Student: The target is a Pseudomonas AAA domain-containing protein: MQMNVIRGERATGKTTKLRELAQAAGLAEEEIIHADFFEDDEIEMLVRNRLAKGAKVVCINDCYEATVTHLTRADSSFPADVIIHAVVRA

The starting design is a 66-residue minibinder: EEQRRILNEAAQQLAAAFGDDFRSPLRDMLWLIFNRSYRLTARQLVQIVTRRFRRFLRRRRRRRRQ

In silico complex, binder last:
């Protein structure tokens, strides 16, 4: 899988960039995972469920660096053609 | 098929209770809880998610709109 991490200070347009990436991939707004509702293991489960339903691109809003580390450690268990866009909280 | 029906019924009840602003994270919460126990009814799912979501909202009161 390819991890694309969006970092930056608050109010620098990170969420807007994420929404643009989701739209470009044909994802509906409701497919975005809002990470601050969930623990890291739950975020991984939500990602895998999106993939099981056929998604090749997954968008994660407002996660932590620990979330990125968690998903990166699991990289080899994801299909090679998967792209994850993740906005990390400031 | 029965799984989808249960989740959709629960999601509809949560949307009625909390509006559409949180539809996406509430559906994800429903799926996570159902995935841990496939024997739950829609009413049980709504009760569990409602409790979790209200706890989340209480923590989030310091959110930026004062």
């Amino acid at each position: 899988m390819q991890m694309n991490v969006i970092r930056g200070e608050r109010a620098t347009g990170k969420t807007t960039k994420l929404r643009e990436l989701a739209q470009a991939a044909g994802l509906a707004e409701e497919e975005i995972i809002h990470a601050d509702f969930f623990e890291d293991d739950e975020i991984e489960m939500l990602v895998r469920n999106r993939l099981a339903k056929g998604a090749k691109v997954v968008c994660i809003n407002d996660c932590y660096e620990a979330t990125v580390t968690h998903l990166t450690r699991a990289d080899s268990s994801f299909p090679a053609d998967v792209i994850i866009h993740a906005v990390v909280r400031a | 098929e029965e799984q989808r029906r249960i989740l959709n019924e629960a999601a509809q009840q949560l949307a009625a209770a909390f509006g559409d602003d949180f539809r996406s994270p509430l559906r994800d919460m429903l799926w996570l809880i159902f995935n841990r126990s496939y024997r739950l009814t829609a009413r049980q799912l709504v009760q569990i998610v409602t409790r979790r979501f209200r706890r989340f909202l209480r923590r989030r009161r310091r959110r930026r709109r004062q």

Where do they meet?

Tutor: Binder helices 2 and 3 cover a mostly helical site. Target F37, F38, M45 and L46 offer a hydrophobic surface, bordered by acidic E30, E31, D36, D41 and E42 and basic R50 and R89. All structures and binding outcomes here are computer predictions, with nothing measured.

Student: Take binder changes F22L, S24A and M29H. F22 touches target F37, M29 touches F37 and F38, and S24 hydrogen-bonds to the target backbone at E30 and I32.

Tutor: This variant ranks far lower. L22 only grazes F37 and A24 loses the hydrogen bonds, although H29 gains one to F37's backbone. Poorer packing and a more polar residue beside the aromatic rings may both contribute.

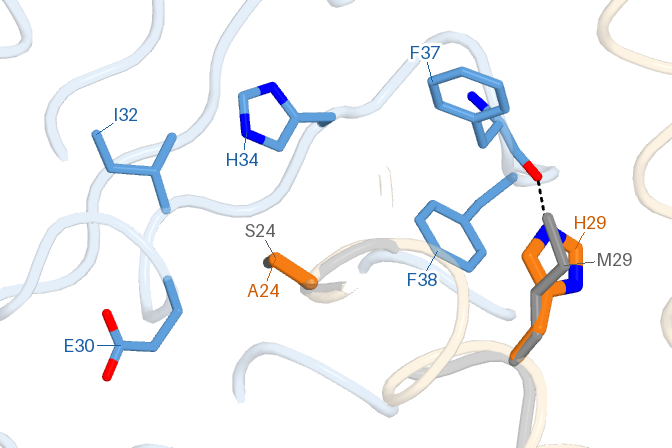
M29H and S24A appear with target E30, I32, F37 and F38, with old side chains gray, new ones orange and target residues blue. Only one of the repeated predictions is pictured each time, with dashes for its possible hydrogen bonds; a bond that most other predictions lack is treated as absent in the text.

Student: What about L32A with R64D? L32 sits against target F38, E42, M45 and L46; R64 has no regular partner.

Tutor: Predicted affinity decreases sharply, and the binder cannot be placed reliably. Alanine probably leaves a hollow in the hydrophobic interface, though R64D may contribute.

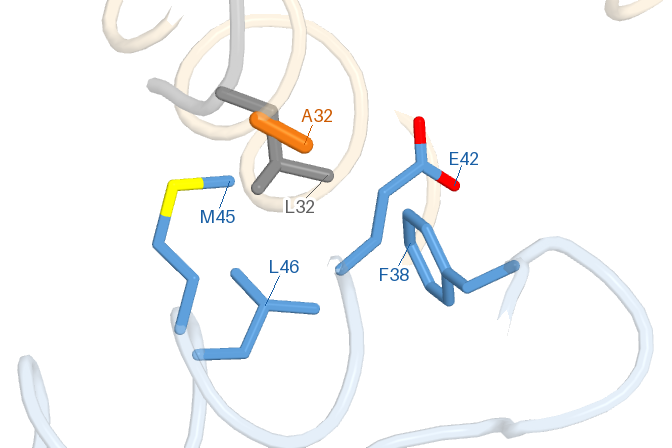
L32A is shown among target F38, E42, M45 and L46.

Student: And R52E with F56I? R52 hydrogen-bonds to target F37's backbone and forms a salt bridge with E42. F56 rests on D36 and F37.

Tutor: The modelled interaction gets weaker. I56 retains F37, but E52 loses both links. Glutamate cannot donate that hydrogen bond and would likely repel E42.

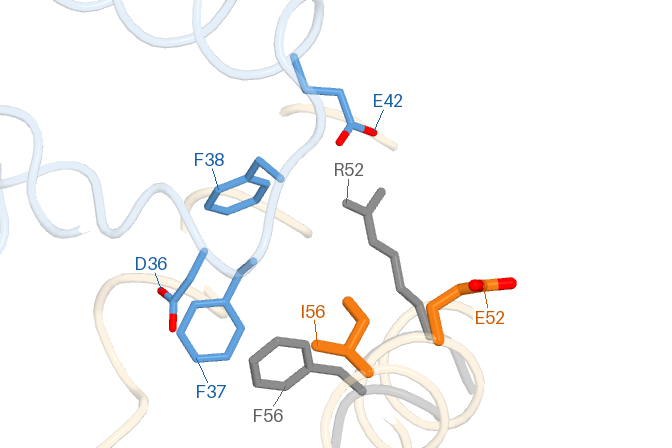
F56I and R52E appear beside target D36, F37, F38 and E42.

Student: Q3G and R4Q alter helix 1, where neither residue holds the target. What happens?

Tutor: The variant ranks higher and becomes the parent sequence, the basis for further changes. Neither new residue engages the target, so contacts don't explain the gain.

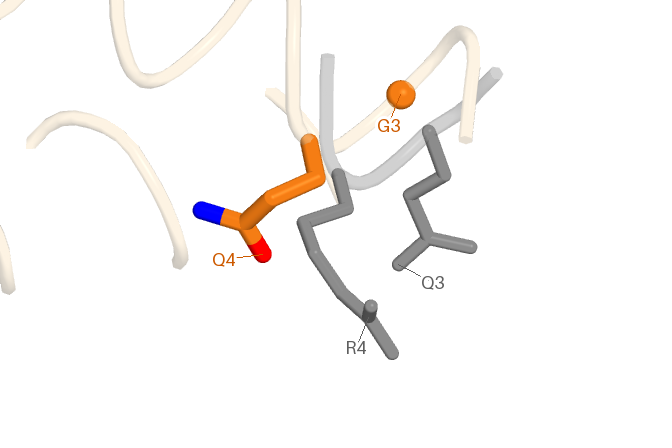
Q3G and R4Q are shown with no target residue nearby.

Student: How about F22L, S24D and R63V? F22 touches target F37, S24 bonds to E30's backbone, and R63 lies near the similarly charged target R89.

Tutor: They are predicted to impair binding greatly. L22 and V63 lack lasting contacts, and D24 merely brushes E30 and H34. Uncovering F37 and placing an acid beside E30 are plausible costs.

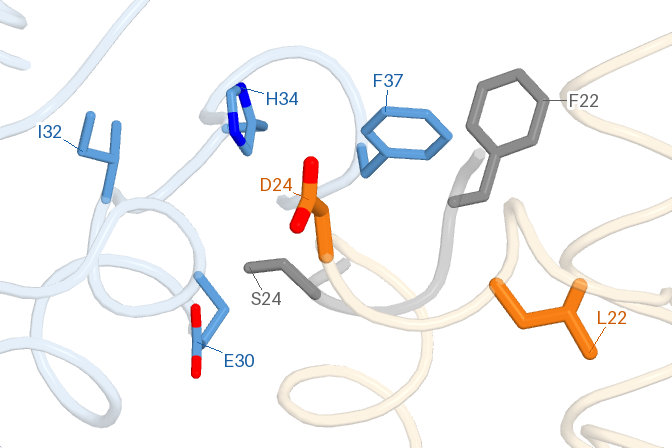
S24D and F22L appear near target E30, H34 and F37.

Student: And P25F, R52F and Q66Y? P25 lies against target F37, R52 links to F37 and E42, and Q66 has no partner.

Tutor: This ranks much lower, with no dependable binding geometry. Phenylalanine cannot supply R52's polar links and may crowd position 25, but the effects aren't separable.

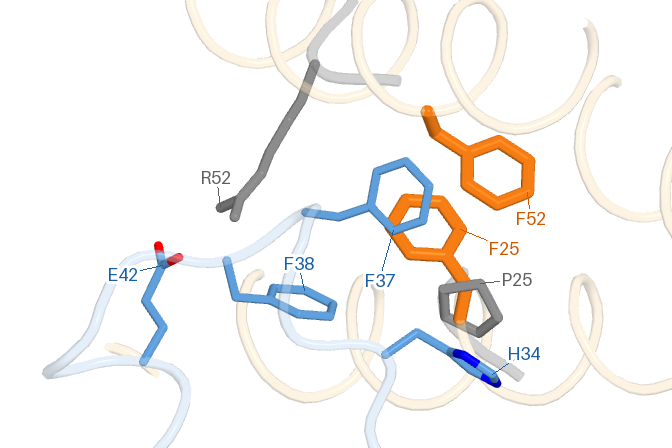
P25F and R52F are drawn with target H34, F37, F38 and E42.

Student: What of S24A, L32I and F53M? S24 bonds to target E30, L32 touches F38, E42, M45 and L46, and F53 meets F37.

Tutor: Predicted affinity increases, and all three join the parent sequence. They keep the same neighbors, though A24 gives up the hydrogen bond. The new hydrophobic shapes may fit better, but no single change can take the credit.

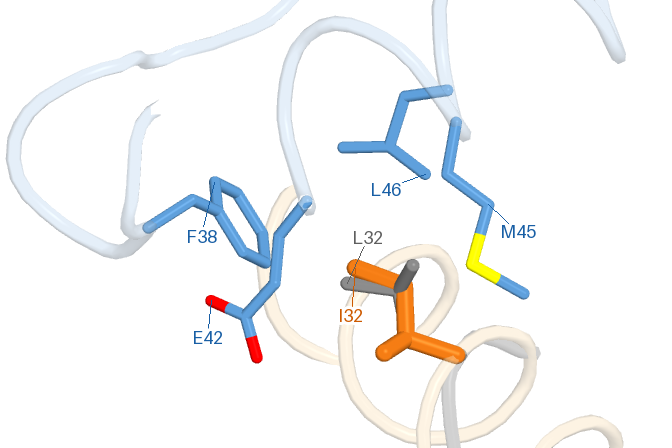
L32I is shown against target F38, E42, M45 and L46.

Student: Consider R27V and D28L. R27 has no stable contact here; D28 touches target F38 and L46 and pairs with R50.

Tutor: The pair is computed to be unfavorable. L28 keeps the hydrophobic neighbors but loses the salt bridge, and binder A24 slips off E30. Pairing with R50 seems worth more than added hydrophobicity.

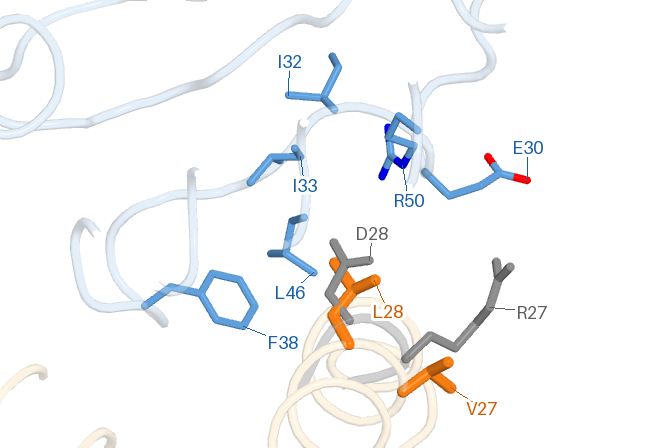
D28L and R27V appear with target E30, F38, L46 and R50.

Student: And D28W with R63V? D28 pairs with target R50, while R63 now pairs with target D36.

Tutor: The modelled interaction gets much weaker. W28 still touches F38 and L46, but both salt bridges disappear, as does binder M29's contact with F38. A large ring apparently cannot replace those charge pairs.

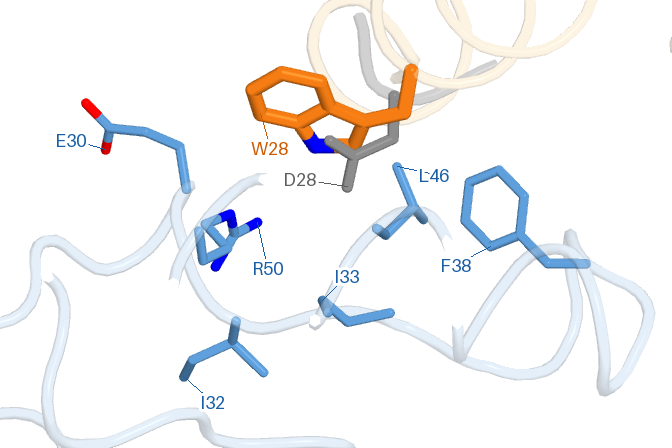
D28W is drawn beside target F38, L46 and R50.

Student: What about A24M, R36K and R60P? A24 touches target E30, R36 meets D41 and M45, and R60 skims F37.

Tutor: Predicted affinity decreases steeply. M24 keeps E30 and K36 pairs with both D41 and E42, so those contacts explain little. Proline may distort helix 3, where binder R64 replaces R63 as target D36's partner.

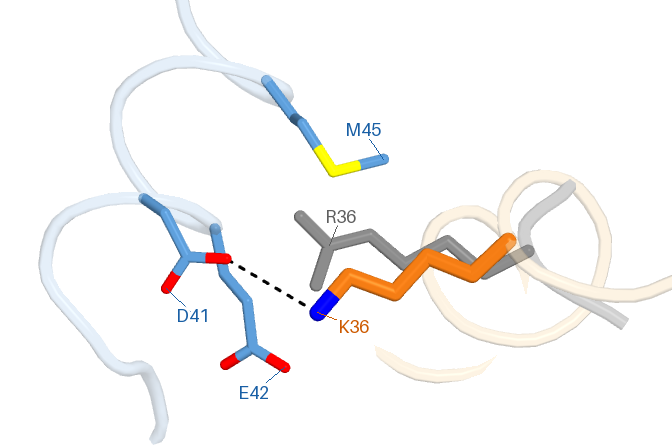
R36K is shown with target D41, E42 and M45.

Student: How do W31F, R36N and R52H fare? W31 covers target M45, L46 and N49, while R36 and R52 pair with D41 and E42, respectively.

Tutor: They rank far lower. F31 loses L46, N36 hardly reaches M45, and H52 disengages. These shorter side chains probably lack the reach, and at 36 and 52 the charge, that this surface favors.

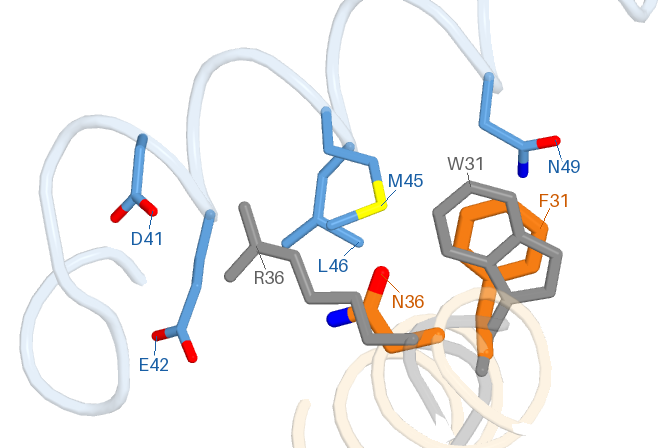
W31F and R36N appear with target D41, M45, L46 and N49.

Student: And F22W, R36H and R52Y? F22 touches target F37, and the arginines hold those same acids.

Tutor: Together they are computed to be strongly unfavorable. W22 keeps F37, but H36 and Y52 make no lasting contact, and binder I32 loses M45. The missing salt bridges are again likely causes.

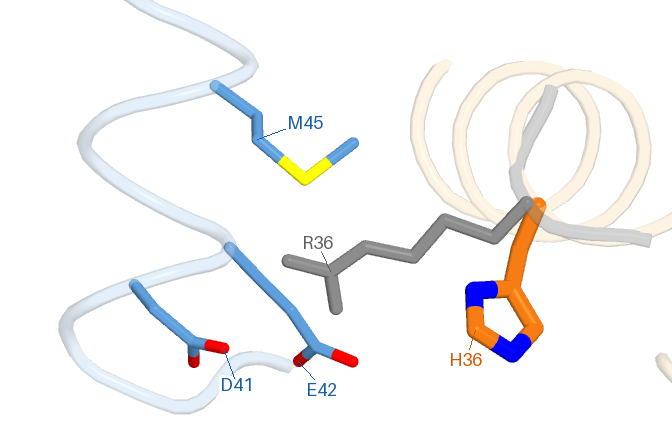
R36H is drawn near target D41, E42 and M45.

Student: What about P25T with F56I? Both old residues touch target F37, and F56 also touches D36.

Tutor: Predicted affinity is essentially unchanged, so the parent sequence stays. T25 reaches F37 and F38, I56 keeps F37, and binder R60 picks up D36 and F37, perhaps compensating. This suggests R52E was the costlier change when paired with F56I earlier.

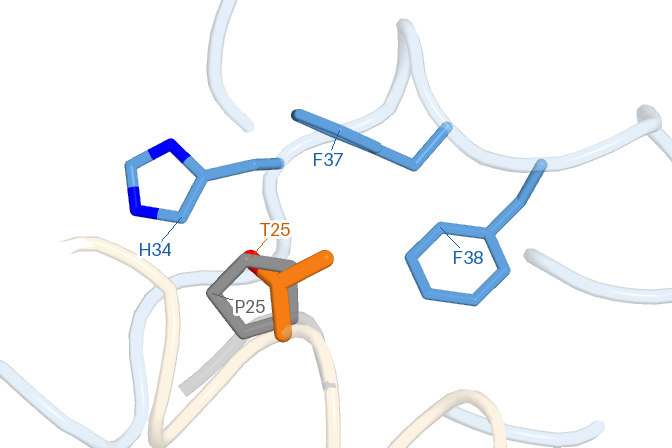
P25T appears beside target H34, F37 and F38.

Student: E1S, L30V and Q47R replace residues with no regular target contact. How do they do?

Tutor: They are predicted to improve binding and enter the parent sequence. The replacements also stay off the target, so contacts give no explanation. A more positive binder might suit this acidic site, but that is conjecture.

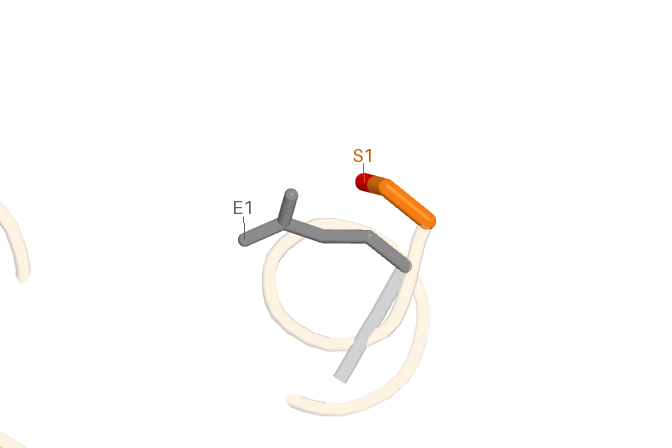
E1S is shown with no target residue close enough to draw.

Student: And A24E, P25L and I32H? A24 touches target E30, P25 touches F37, and binder I32 meets F38, E42, M45 and L46.

Tutor: The variant ranks far lower, and its placement is uncertain. An acid facing E30, extra bulk at 25 and a polar ring in the hydrophobic center could each hurt.

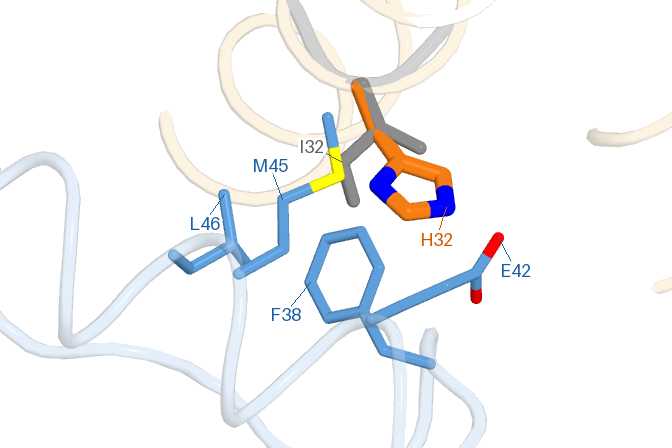
I32H, overlaid on the earlier design's pose, appears with target F38, E42, M45 and L46.

Student: What of P25G, I32V and F56E? P25 and F56 flank target F37, and binder I32 has the neighbors just named.

Tutor: Predicted affinity decreases. G25 only grazes F38 and V32 loses M45, while E56 still touches F37. Smaller side chains probably loosen the packing, and E56 adds negative charge near target D36.

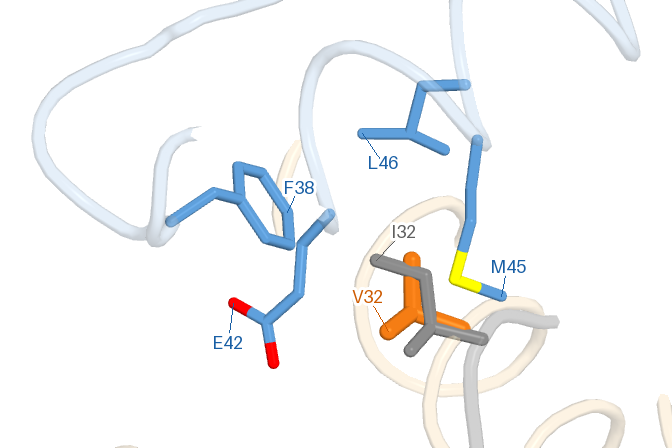
I32V is drawn among target F38, E42, M45 and L46.

Student: How about A24Q, P25Y and R27Q? A24 and P25 touch target E30 and F37, respectively. R27, near target R50, now bonds to E30's backbone and pairs with E31.

Tutor: The modelled interaction gets far weaker. Q24 gains a hydrogen bond to E30's backbone and Y25 touches H34 and F37, but Q27 disengages and binder F22 loses F37. Tyrosine may displace F22, and losing the E31 salt bridge may add to the cost.

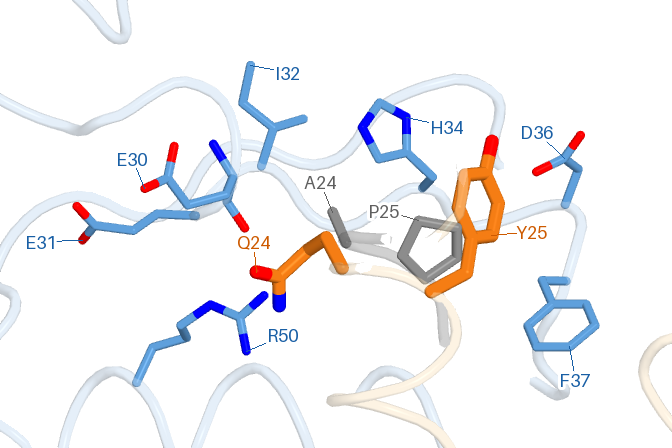
P25Y and A24Q appear with target E30, E31, H34 and F37.

Student: And D28A with R52M? D28 pairs with target R50; R52 holds E42 and F37's backbone.

Tutor: They are predicted to impair binding severely, and no reliable arrangement emerges. Neither replacement can form a salt bridge, so the binder plausibly loses links that orient it.

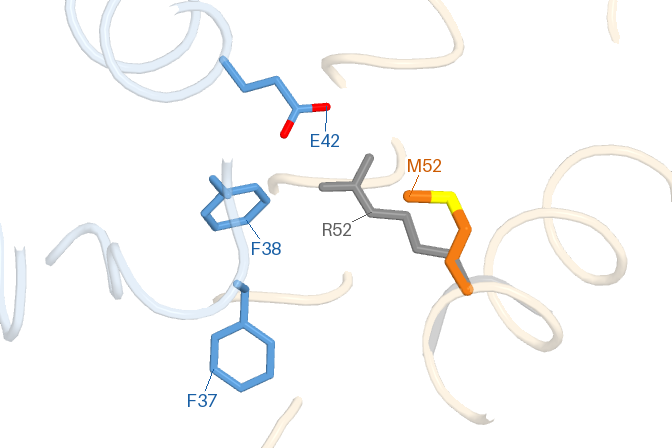
R52M, overlaid on the earlier design's pose, is shown with target F37, F38 and E42.

Student: What about F22I and M29I? F22 touches target F37, and M29 touches F37 and F38.

Tutor: This ranks much lower. I29 retains both neighbors, but I22 scarcely reaches F37. Hydrophobicity alone seems insufficient here, with reach and shape also mattering.

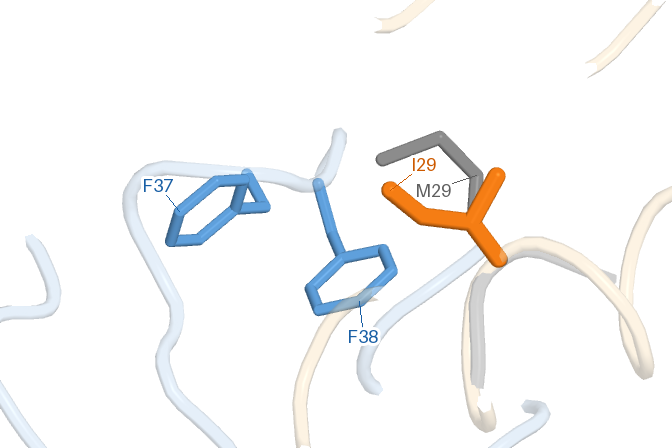
M29I is drawn against target F37 and F38.

Student: Which design comes out best overall?

Tutor: The one carrying E1S, Q3G, R4Q, S24A, L30V, L32I, Q47R and F53M. It ranks far higher than the start and has a confidently predicted interface: SEGQRILNEAAQQLAAAFGDDFRAPLRDMVWIIFNRSYRLTARQLVRIVTRRMRRFLRRRRRRRRQ

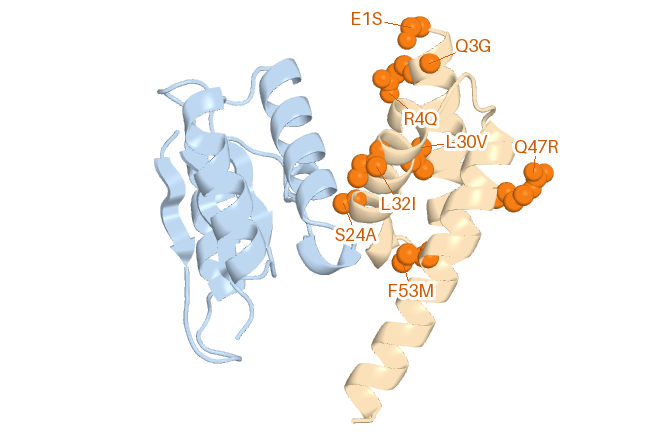
The final complex shows the target in pale blue and the binder in pale orange, with changed side chains as orange spheres.

Student: So what does this target want from a binder?

Tutor: The predictions favor a closely fitted hydrophobic center. Binder F22, P25, M29, M53 and F56 surround target F37, while W31 and I32 cover M45 and L46, with I32 also reaching F38. They point to aromatic rings at 22 and 31, methionine at 29, isoleucine or leucine at 32, and compact residues at 24 and 25. Threonine at 25 with isoleucine at 56 is tolerated.

Around that center, they favor complementary charges: binder D28 for target R50, R52 for E42 and F37's backbone, R36 for D41 and E42, R27 for E31, and R63 for D36.

They disfavor giving up those salt bridges, placing acids beside target acids, adding bulk at 25, shrinking position 32 or making it polar, and putting proline in helix 3. Since the changes come in groups, each preference for a single position remains an inference.